Student: One arginine on the target touches several residues of this nanobody. What surrounds it?

The target is venom allergen 2 from Solenopsis: MKSFVLATCLLGFAQIIYADNKELKIIRKDVAECLRTLPKCGNQPDDPLARVDVWHCAMAKRGVYDNPDPAVIKERSMKMCTKIITDPANVENCKKVASRCVDRETQGPKSNRQKAVNIIGCALRAGVAETTVLARKK

The starting nanobody is: EVQLVESGGGLVQAGGSLRLSCAASGSNYRMGLLRWYRQAPGKQRELVASISTGGLTFYVDSVKGRFTISRDNAENTLYLQMNSLKPEDTAVYYCWDLPARYGTPAYWGQGTQVTVSS

In silico complex, binder last:
């Protein structure tokens, strides 16, 4: 049963609980602020976690893109995976996707902002947002 | 311009099945991250299922085991097989696409009605 996975390893249990508490509250606040301040696109209903601009804004508030060095962005993106995803297999997938997206989207002459936006777009298309606790209601 | 058109909705008895389709128009268009949403009367539109560009699927708990999302990239088509339907599944179902091409906004379909009678 899913609850016994948490109980069978104290180290794993502690990591899962940490991801659900303080970090999640901060990130949810940032998503809400980003959604409130960014312009709406057209007449479509919003799913804020599907919006590249909302995800980019929220991750930027967490400092993911403060240093434009691709190695730093990769490290911070992979760390964010552990903060917003509780299922260990989905955490590992998120890290692999983050590494690949950073490597691919930081190539070439685009601005640092455009590279960051493209990294988020890459991760969204790989389905990472669906695996986050932020995609779930409660 | 791209249009997403849903089909396959209708009236069905509880326990029955329906298969929804969502087709995209446009010769230079490639679907990316695909989702099904639904909106029951008086409620907010909610995610039902999604399928990534690489085929990774996600389902909300209320439909796991009953619904199957799939895609045909060659035909630019998204599907939702809905089995063991319940009255609670009654809603307008919308497809949603975040296209593979970067810089393109997401597109919504116009919706197809699914009604499950008790």
């Amino acid at each position: 049963m899913k609850s016994f996975v948490l109980a069978t390893c104290l180290l794993g249990f502690a990591q899962i609980i940490y991801a659900d508490n303080k970090e999640l509250k901060i990130i949810r606040k940032d998503v809400a602020e980003c959604l409130r301040t960014l312009p709406k696109c057209g007449n479509q209903p919003d799913d804020p976690l599907a919006r590249v601009d909302v995800w980019h804004c929220a991750m930027a508030k967490r400092g993911v893109y403060d240093n434009p060095d691709p190695a730093v962005i990769k490290e911070r993106s992979m760390k964010m995976c552990t903060k917003i995803i509780t299922d260990p297999a989905n955490v590992e997938n998120c890290k692999k996707v983050a590494s690949r997206c950073v490597d691919r989207e930081t190539q070439g002459p685009k601005s640092n902002r455009q590279k960051a936006v493209n990294i988020i777009g890459c991760a969204l298309r790989a389905g990472v947002a669906e695996t986050t606790v932020l995609a779930r209601k409660k | 311009e791209v249009q997403l058109v849903e089909s396959g909705g209708g009236l069905v008895q509880a326990g029955g099945s329906l298969r929804l389709s969502c087709a995209a128009s446009g010769s230079n268009y490639r679907m990316g991250l695909l989702r099904w949403y639904r909106q029951a009367p008086g409620k907010q539109r909610e995610l039902v299922a999604s399928i990534s560009t690489g085929g990774l699927t996600f389902y909300v708990d209320s439909v796991k085991g009953r619904f199957t999302i799939s895609r045909d990239n060659a035909e630019n088509t998204l599907y939702l097989q809905m089995n063991s339907l319940k009255p609670e599944d009654t809603a307008v179902y919308y497809c949603w696409d975040l296209p593979a091409r970067y810089g393109t906004p997401a597109y919504w379909g116009q919706g197809t009605q699914v009604t499950v009678s008790s």

Tutor: That is R125, numbering each chain sequentially rather than by an antibody scheme. It hydrogen bonds with binder T53 in CDR2 and the backbone of CDR3. Nearby, binder R35 forms salt bridges with target D47 and E130. All structures and outcomes here are predictions, with no binding measurements behind them. Each trial alters the reference, the best binder so far.

Student: What does L33F+S52G do?

Tutor: It scores level with the reference, which stays. In CDR1, F33 extends leucine's contact with target E130 to R125 and G127, while G52 in CDR2 gives up serine's packing on target A126. Gains and losses may cancel.

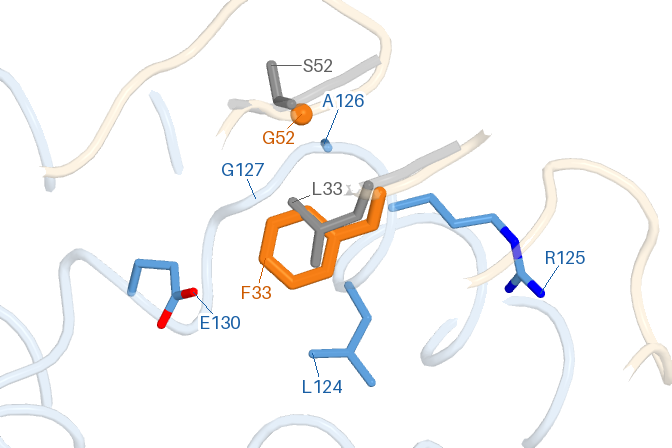
L33F+S52G near target R125, A126 and E130, with old side chains gray, new ones orange and target residues blue. Here and below, any dashes link polar atoms that lie close in one sampled model; the text follows the consensus of the predictions, so the two can differ.

Student: And T53I+R101G+Y102K+A106S?

Tutor: This scores above the reference and replaces it. Binder I53 keeps the backbone-to-backbone bond with target R125, trading threonine's additional hydrogen bond for packing. In CDR3, G101 keeps its backbone bond to R125 while shedding a positive charge. K102 exchanges tyrosine's broad packing and hydrogen bond for a salt bridge with target E105, despite target K110 nearby. S106 loses a backbone bond to target Q44. Better charge pairing may help, but no replacement is isolated.

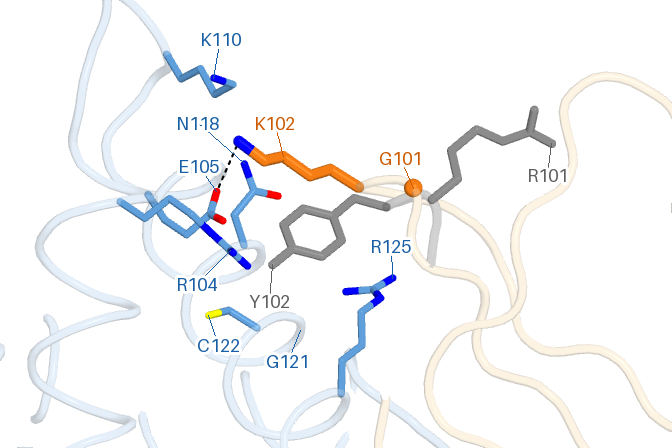
Y102K and R101G near target E105, K110 and R125.

Student: How about F58Y+P99R?

Tutor: The pair scores below the reference. Binder Y58 in CDR2 rests on target E130 as phenylalanine does, but R99 loses proline's backbone bond to target R125. That loss is the likelier cause.

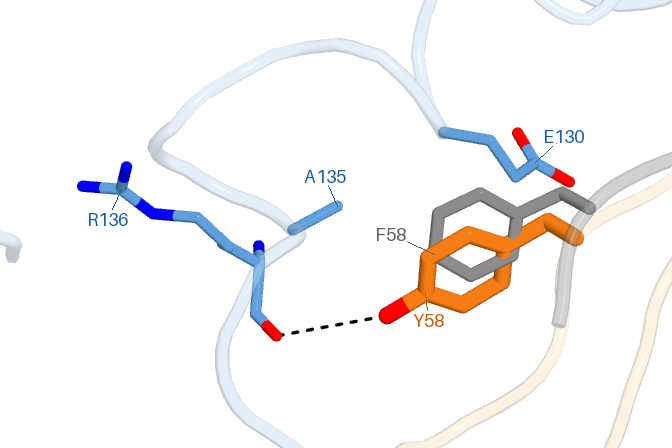
F58Y beside target E130.

Student: What happens with S50Y+S52N+A100Q+K102E?

Tutor: It scores far below, with no reliable placement on the target. Binder S50 in CDR2 hydrogen bonds to target E130, where tyrosine may be too bulky, and K102E would turn the pairing with target E105 into repulsion. The other replacements, beside target A126 and R125, could also contribute.

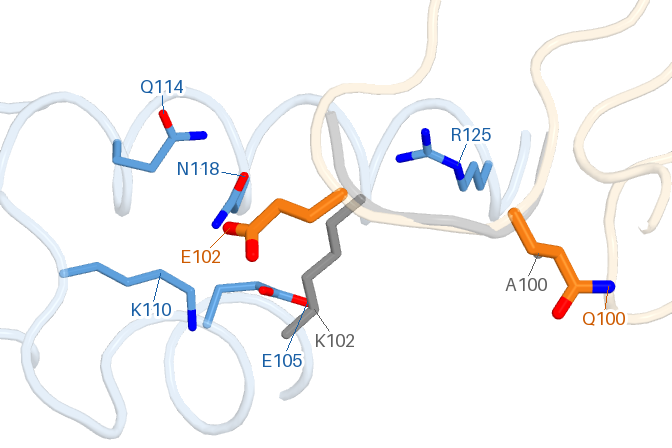
K102E and A100Q near target E105 and R125, overlaid on the reference pose.

Student: Where does S50T+P105T land?

Tutor: It scores above the reference and is carried forward. Binder T50 preserves the hydrogen bond and packing with target E130, and binder L98 gains a backbone bond to target R125. Neither residue at binder position 105 makes a lasting contact. Threonine may steady position 50, or removing proline may relax CDR3.

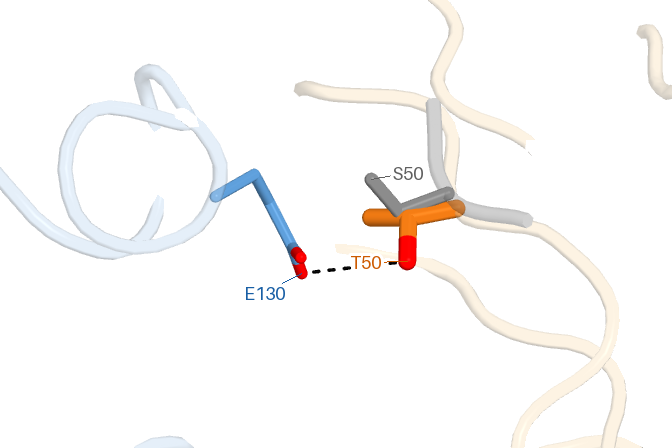
S50T beside target E130.

Student: What about S52L+W96M+G103I+T104A?

Tutor: That scores far below the reference, and its pose is uncertain. In the reference, binder W96 lies against target P45 and A50, T104 against V52, and G103 bonds to R125 through its backbone. Shrinking the first two may cost packing, while bulk at binder positions 52 and 103 may crowd the fit.

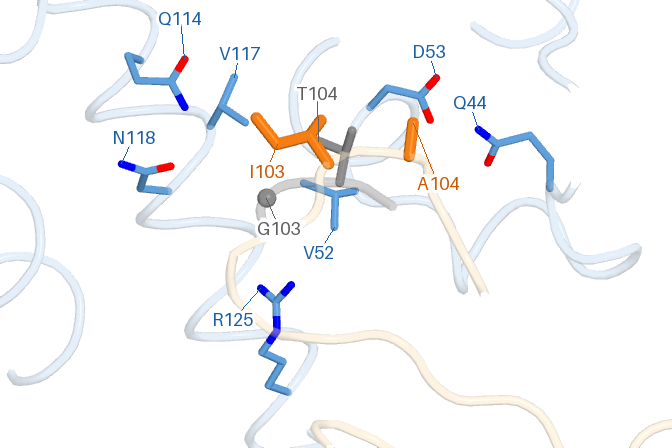
T104A and G103I near target V52 and R125, overlaid on the reference pose.

Student: And S52D+F58Y+A100V+G103T?

Tutor: Far below is where this scores, without a dependable pose. It puts an acid against target A126, near acidic E130, and a branched side chain at binder position 103, where glycine's flexibility may permit the bond to target R125. Those are suspects, though the other two replacements are not cleared.

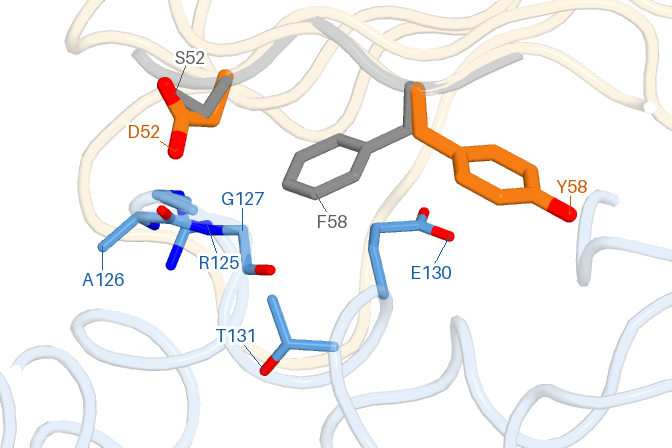
F58Y and S52D near target A126, E130 and T131, overlaid on the reference pose.

Student: How does R35K+S52H fare?

Tutor: It scores below the reference. Binder K35 in CDR1 retains both salt bridges, and H52 adds a hydrogen bond to target A126's backbone. However, binder T50 loses its bond to target E130, and binder L98 and P99 lose theirs to R125. A local gain seems to disturb the wider fit.

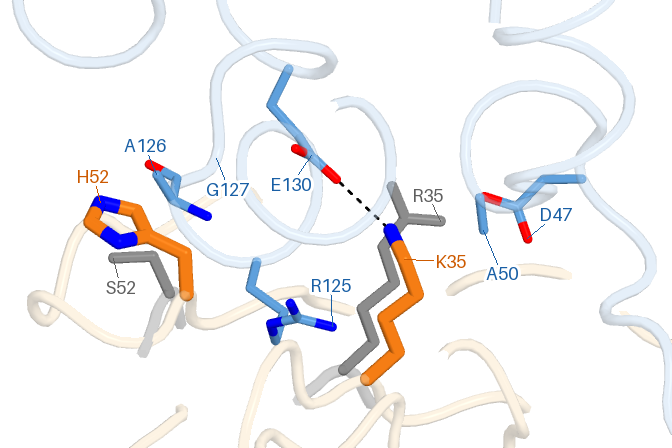
R35K and S52H near target D47, A126 and E130.

Student: What comes of R35F+G103E?

Tutor: The variant scores far below the reference. Binder F35 packs against target L49 and A50 but cannot bridge D47 and E130, and E103 loses glycine's backbone bond to target R125. Hydrophobic contact appears a poor substitute for these polar links.

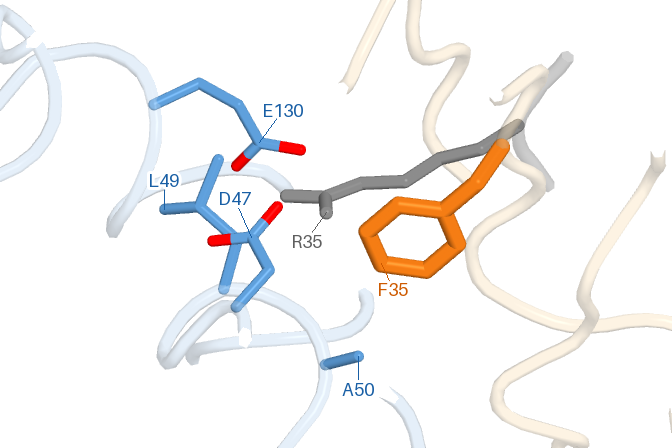
R35F among target D47, L49, A50 and E130.

Student: And T50D alone?

Tutor: By itself it scores far below, leaving no trustworthy pose. Threonine's hydroxyl can donate a hydrogen bond to target E130. Aspartate instead presents another negative charge, so repulsion is the probable explanation.

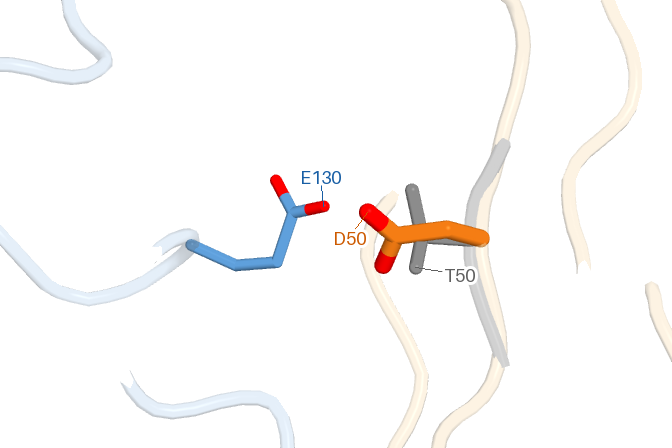
T50D beside target E130, overlaid on the reference pose.

Student: What does L98I do?

Tutor: It scores below the reference. Leucine in CDR3 packs against target V52 and R125 and makes a backbone bond to R125, whereas isoleucine only grazes target A50 and R125. They are equal in size, so branching nearer the backbone probably spoils the fit.

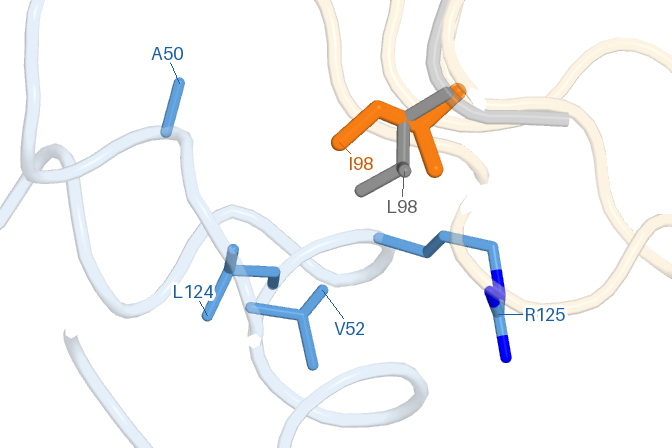
L98I among target A50, V52 and R125.

Student: How about S106A?

Tutor: Restoring the starting alanine scores above the reference, so this becomes the new one. Serine's hydrogen bond to target N43's backbone disappears, and alanine has no persistent contact. In the framework, binder Y37 regains its bond to target D47 and binder R45 meets target P45, though other contacts fade, including binder L98's backbone bond. The benefit may come from a small shift in seating.

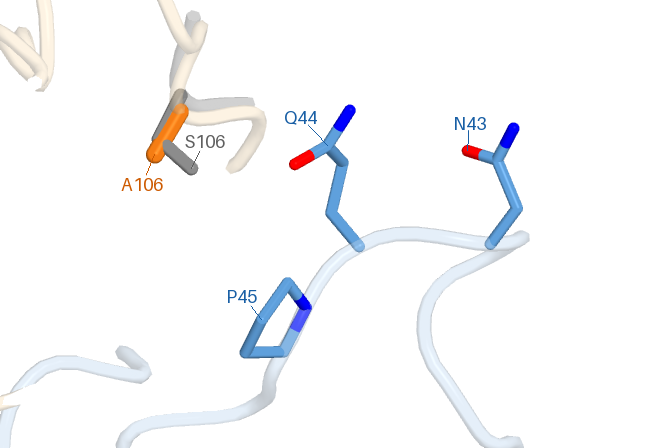
S106A near target N43, Q44 and P45.

Student: And L98R+A100K?

Tutor: Together they score far below the reference, with no convincing pose. Binder L98 packs on target V52 and R125, and A100 just brushes R125. Two added positive charges there would plausibly repel that arginine.

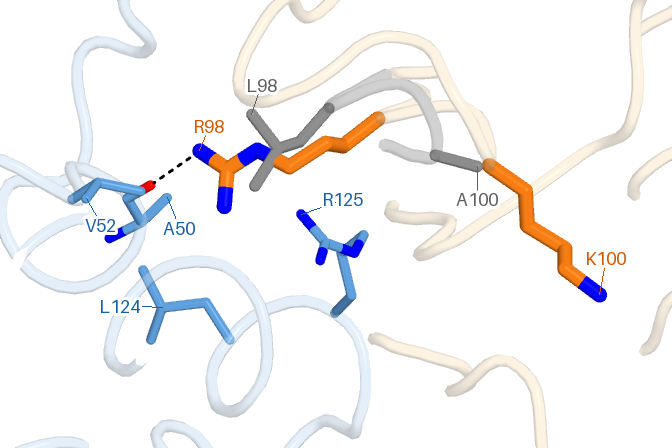
L98R and A100K near target V52 and R125.

Student: What of S52E+L98V?

Tutor: This scores far below, and no pose is well supported. Glutamate brings bulk and charge against target A126. Valine is shorter than leucine and branches like isoleucine, so it may miss target V52 and R125. Either could be responsible.

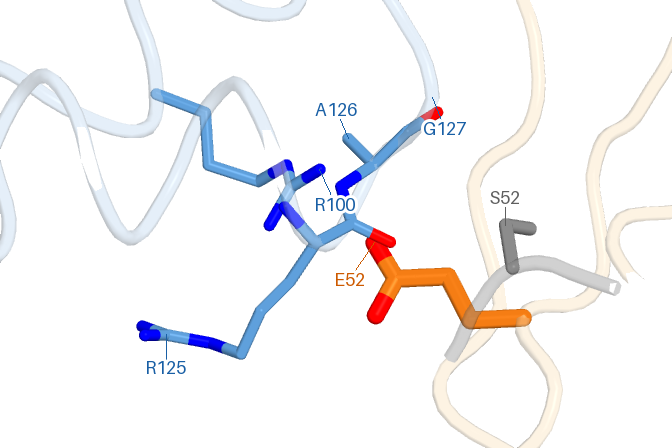
S52E near target R125, A126 and G127.

Student: Where does P99Y fall?

Tutor: It scores below the reference. Like arginine at this position, tyrosine loses the backbone bond to target R125, and binder Y37 also lets go of target D47. Proline's rigid ring probably holds CDR3 in a shape that presents its carbonyl to R125.

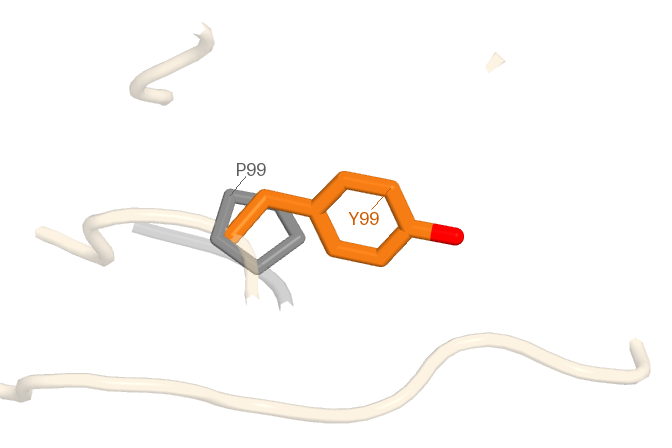
P99Y, with no target residue close enough to draw.

Student: And L33K+P99D?

Tutor: That pair scores far below the reference and cannot be placed reliably. Binder L33 now rests on target R125, where lysine would bring a like charge. Aspartate might seem a partner for R125, but it removes the proline that may shape the loop.

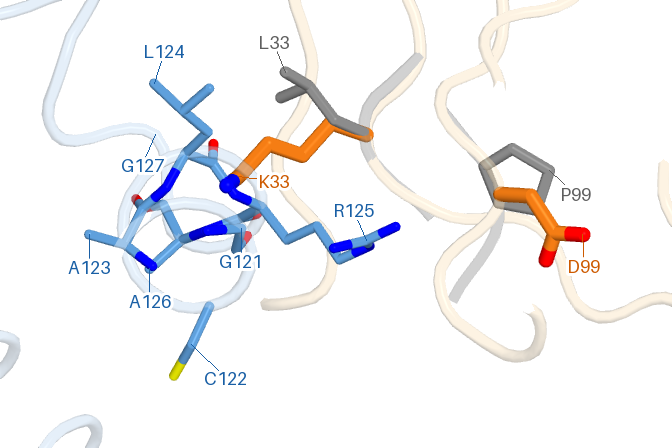
L33K and P99D near target L124, R125 and A126, overlaid on the reference pose.

Student: What about R35T+S52T+P99V+A100V?

Tutor: It scores far below, with its placement unresolved. Threonine lacks binder R35's reach and charge for target D47 and E130. The other replacements put branched side chains near target A126 and R125 and remove the proline. Their separate effects are unknown.

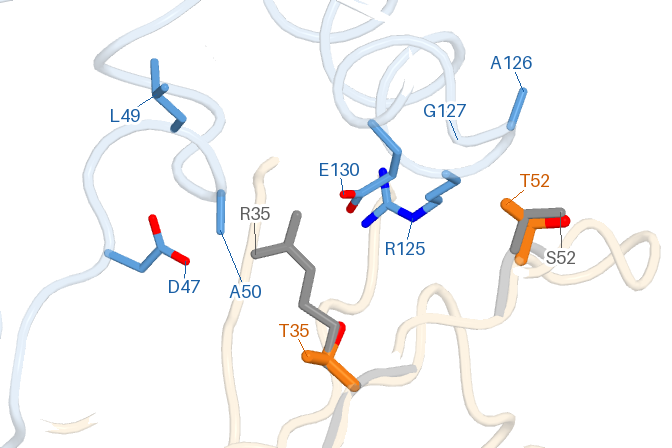
R35T and S52T near target D47, A126 and E130, overlaid on the reference pose.

Student: Which design is best overall?

Tutor: The one carrying S50T+T53I+R101G+Y102K+P105T. It scores far above the start, and its interface is predicted with confidence.

Its sequence is: EVQLVESGGGLVQAGGSLRLSCAASGSNYRMGLLRWYRQAPGKQRELVATISIGGLTFYVDSVKGRFTISRDNAENTLYLQMNSLKPEDTAVYYCWDLPAGKGTTAYWGQGTQVTVSS

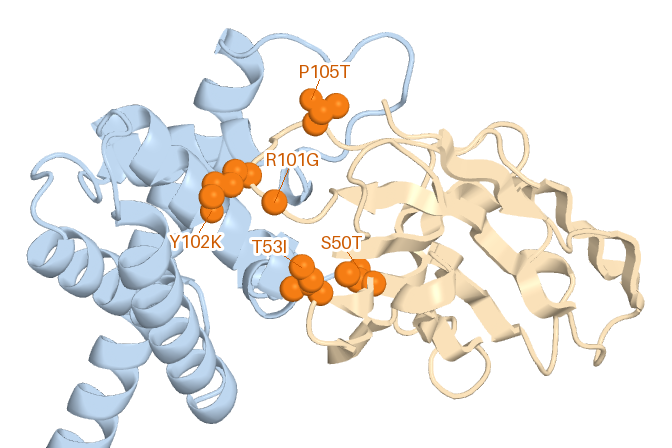
The final complex, with the target pale blue, the binder pale orange and side chains differing from the start as orange spheres.

Student: So what does this target want from a binder?

Tutor: The predictions favor surrounding target R125 with backbone hydrogen bonds, from binder I53, P99, G101 and G103, and with hydrophobic packing from L33, I53 and L98. Proline at 99 and leucine at 98 have direct support from single replacements.

They also favor complementing the target's acids: binder R35 between D47 and E130, a small hydroxyl side chain at 50 for E130, Y37 for D47 and lysine at 102 for E105. Aromatic binder residues F58, W96 and W108 pack around these links, and alanine is preferred to serine at 106.

The clearest thing to avoid is an acid at binder position 50. Larger residues at 52 or 103, added positive charge beside target R125 and loss of the charge at binder position 35 also look unfavorable, though that evidence comes only from combined replacements.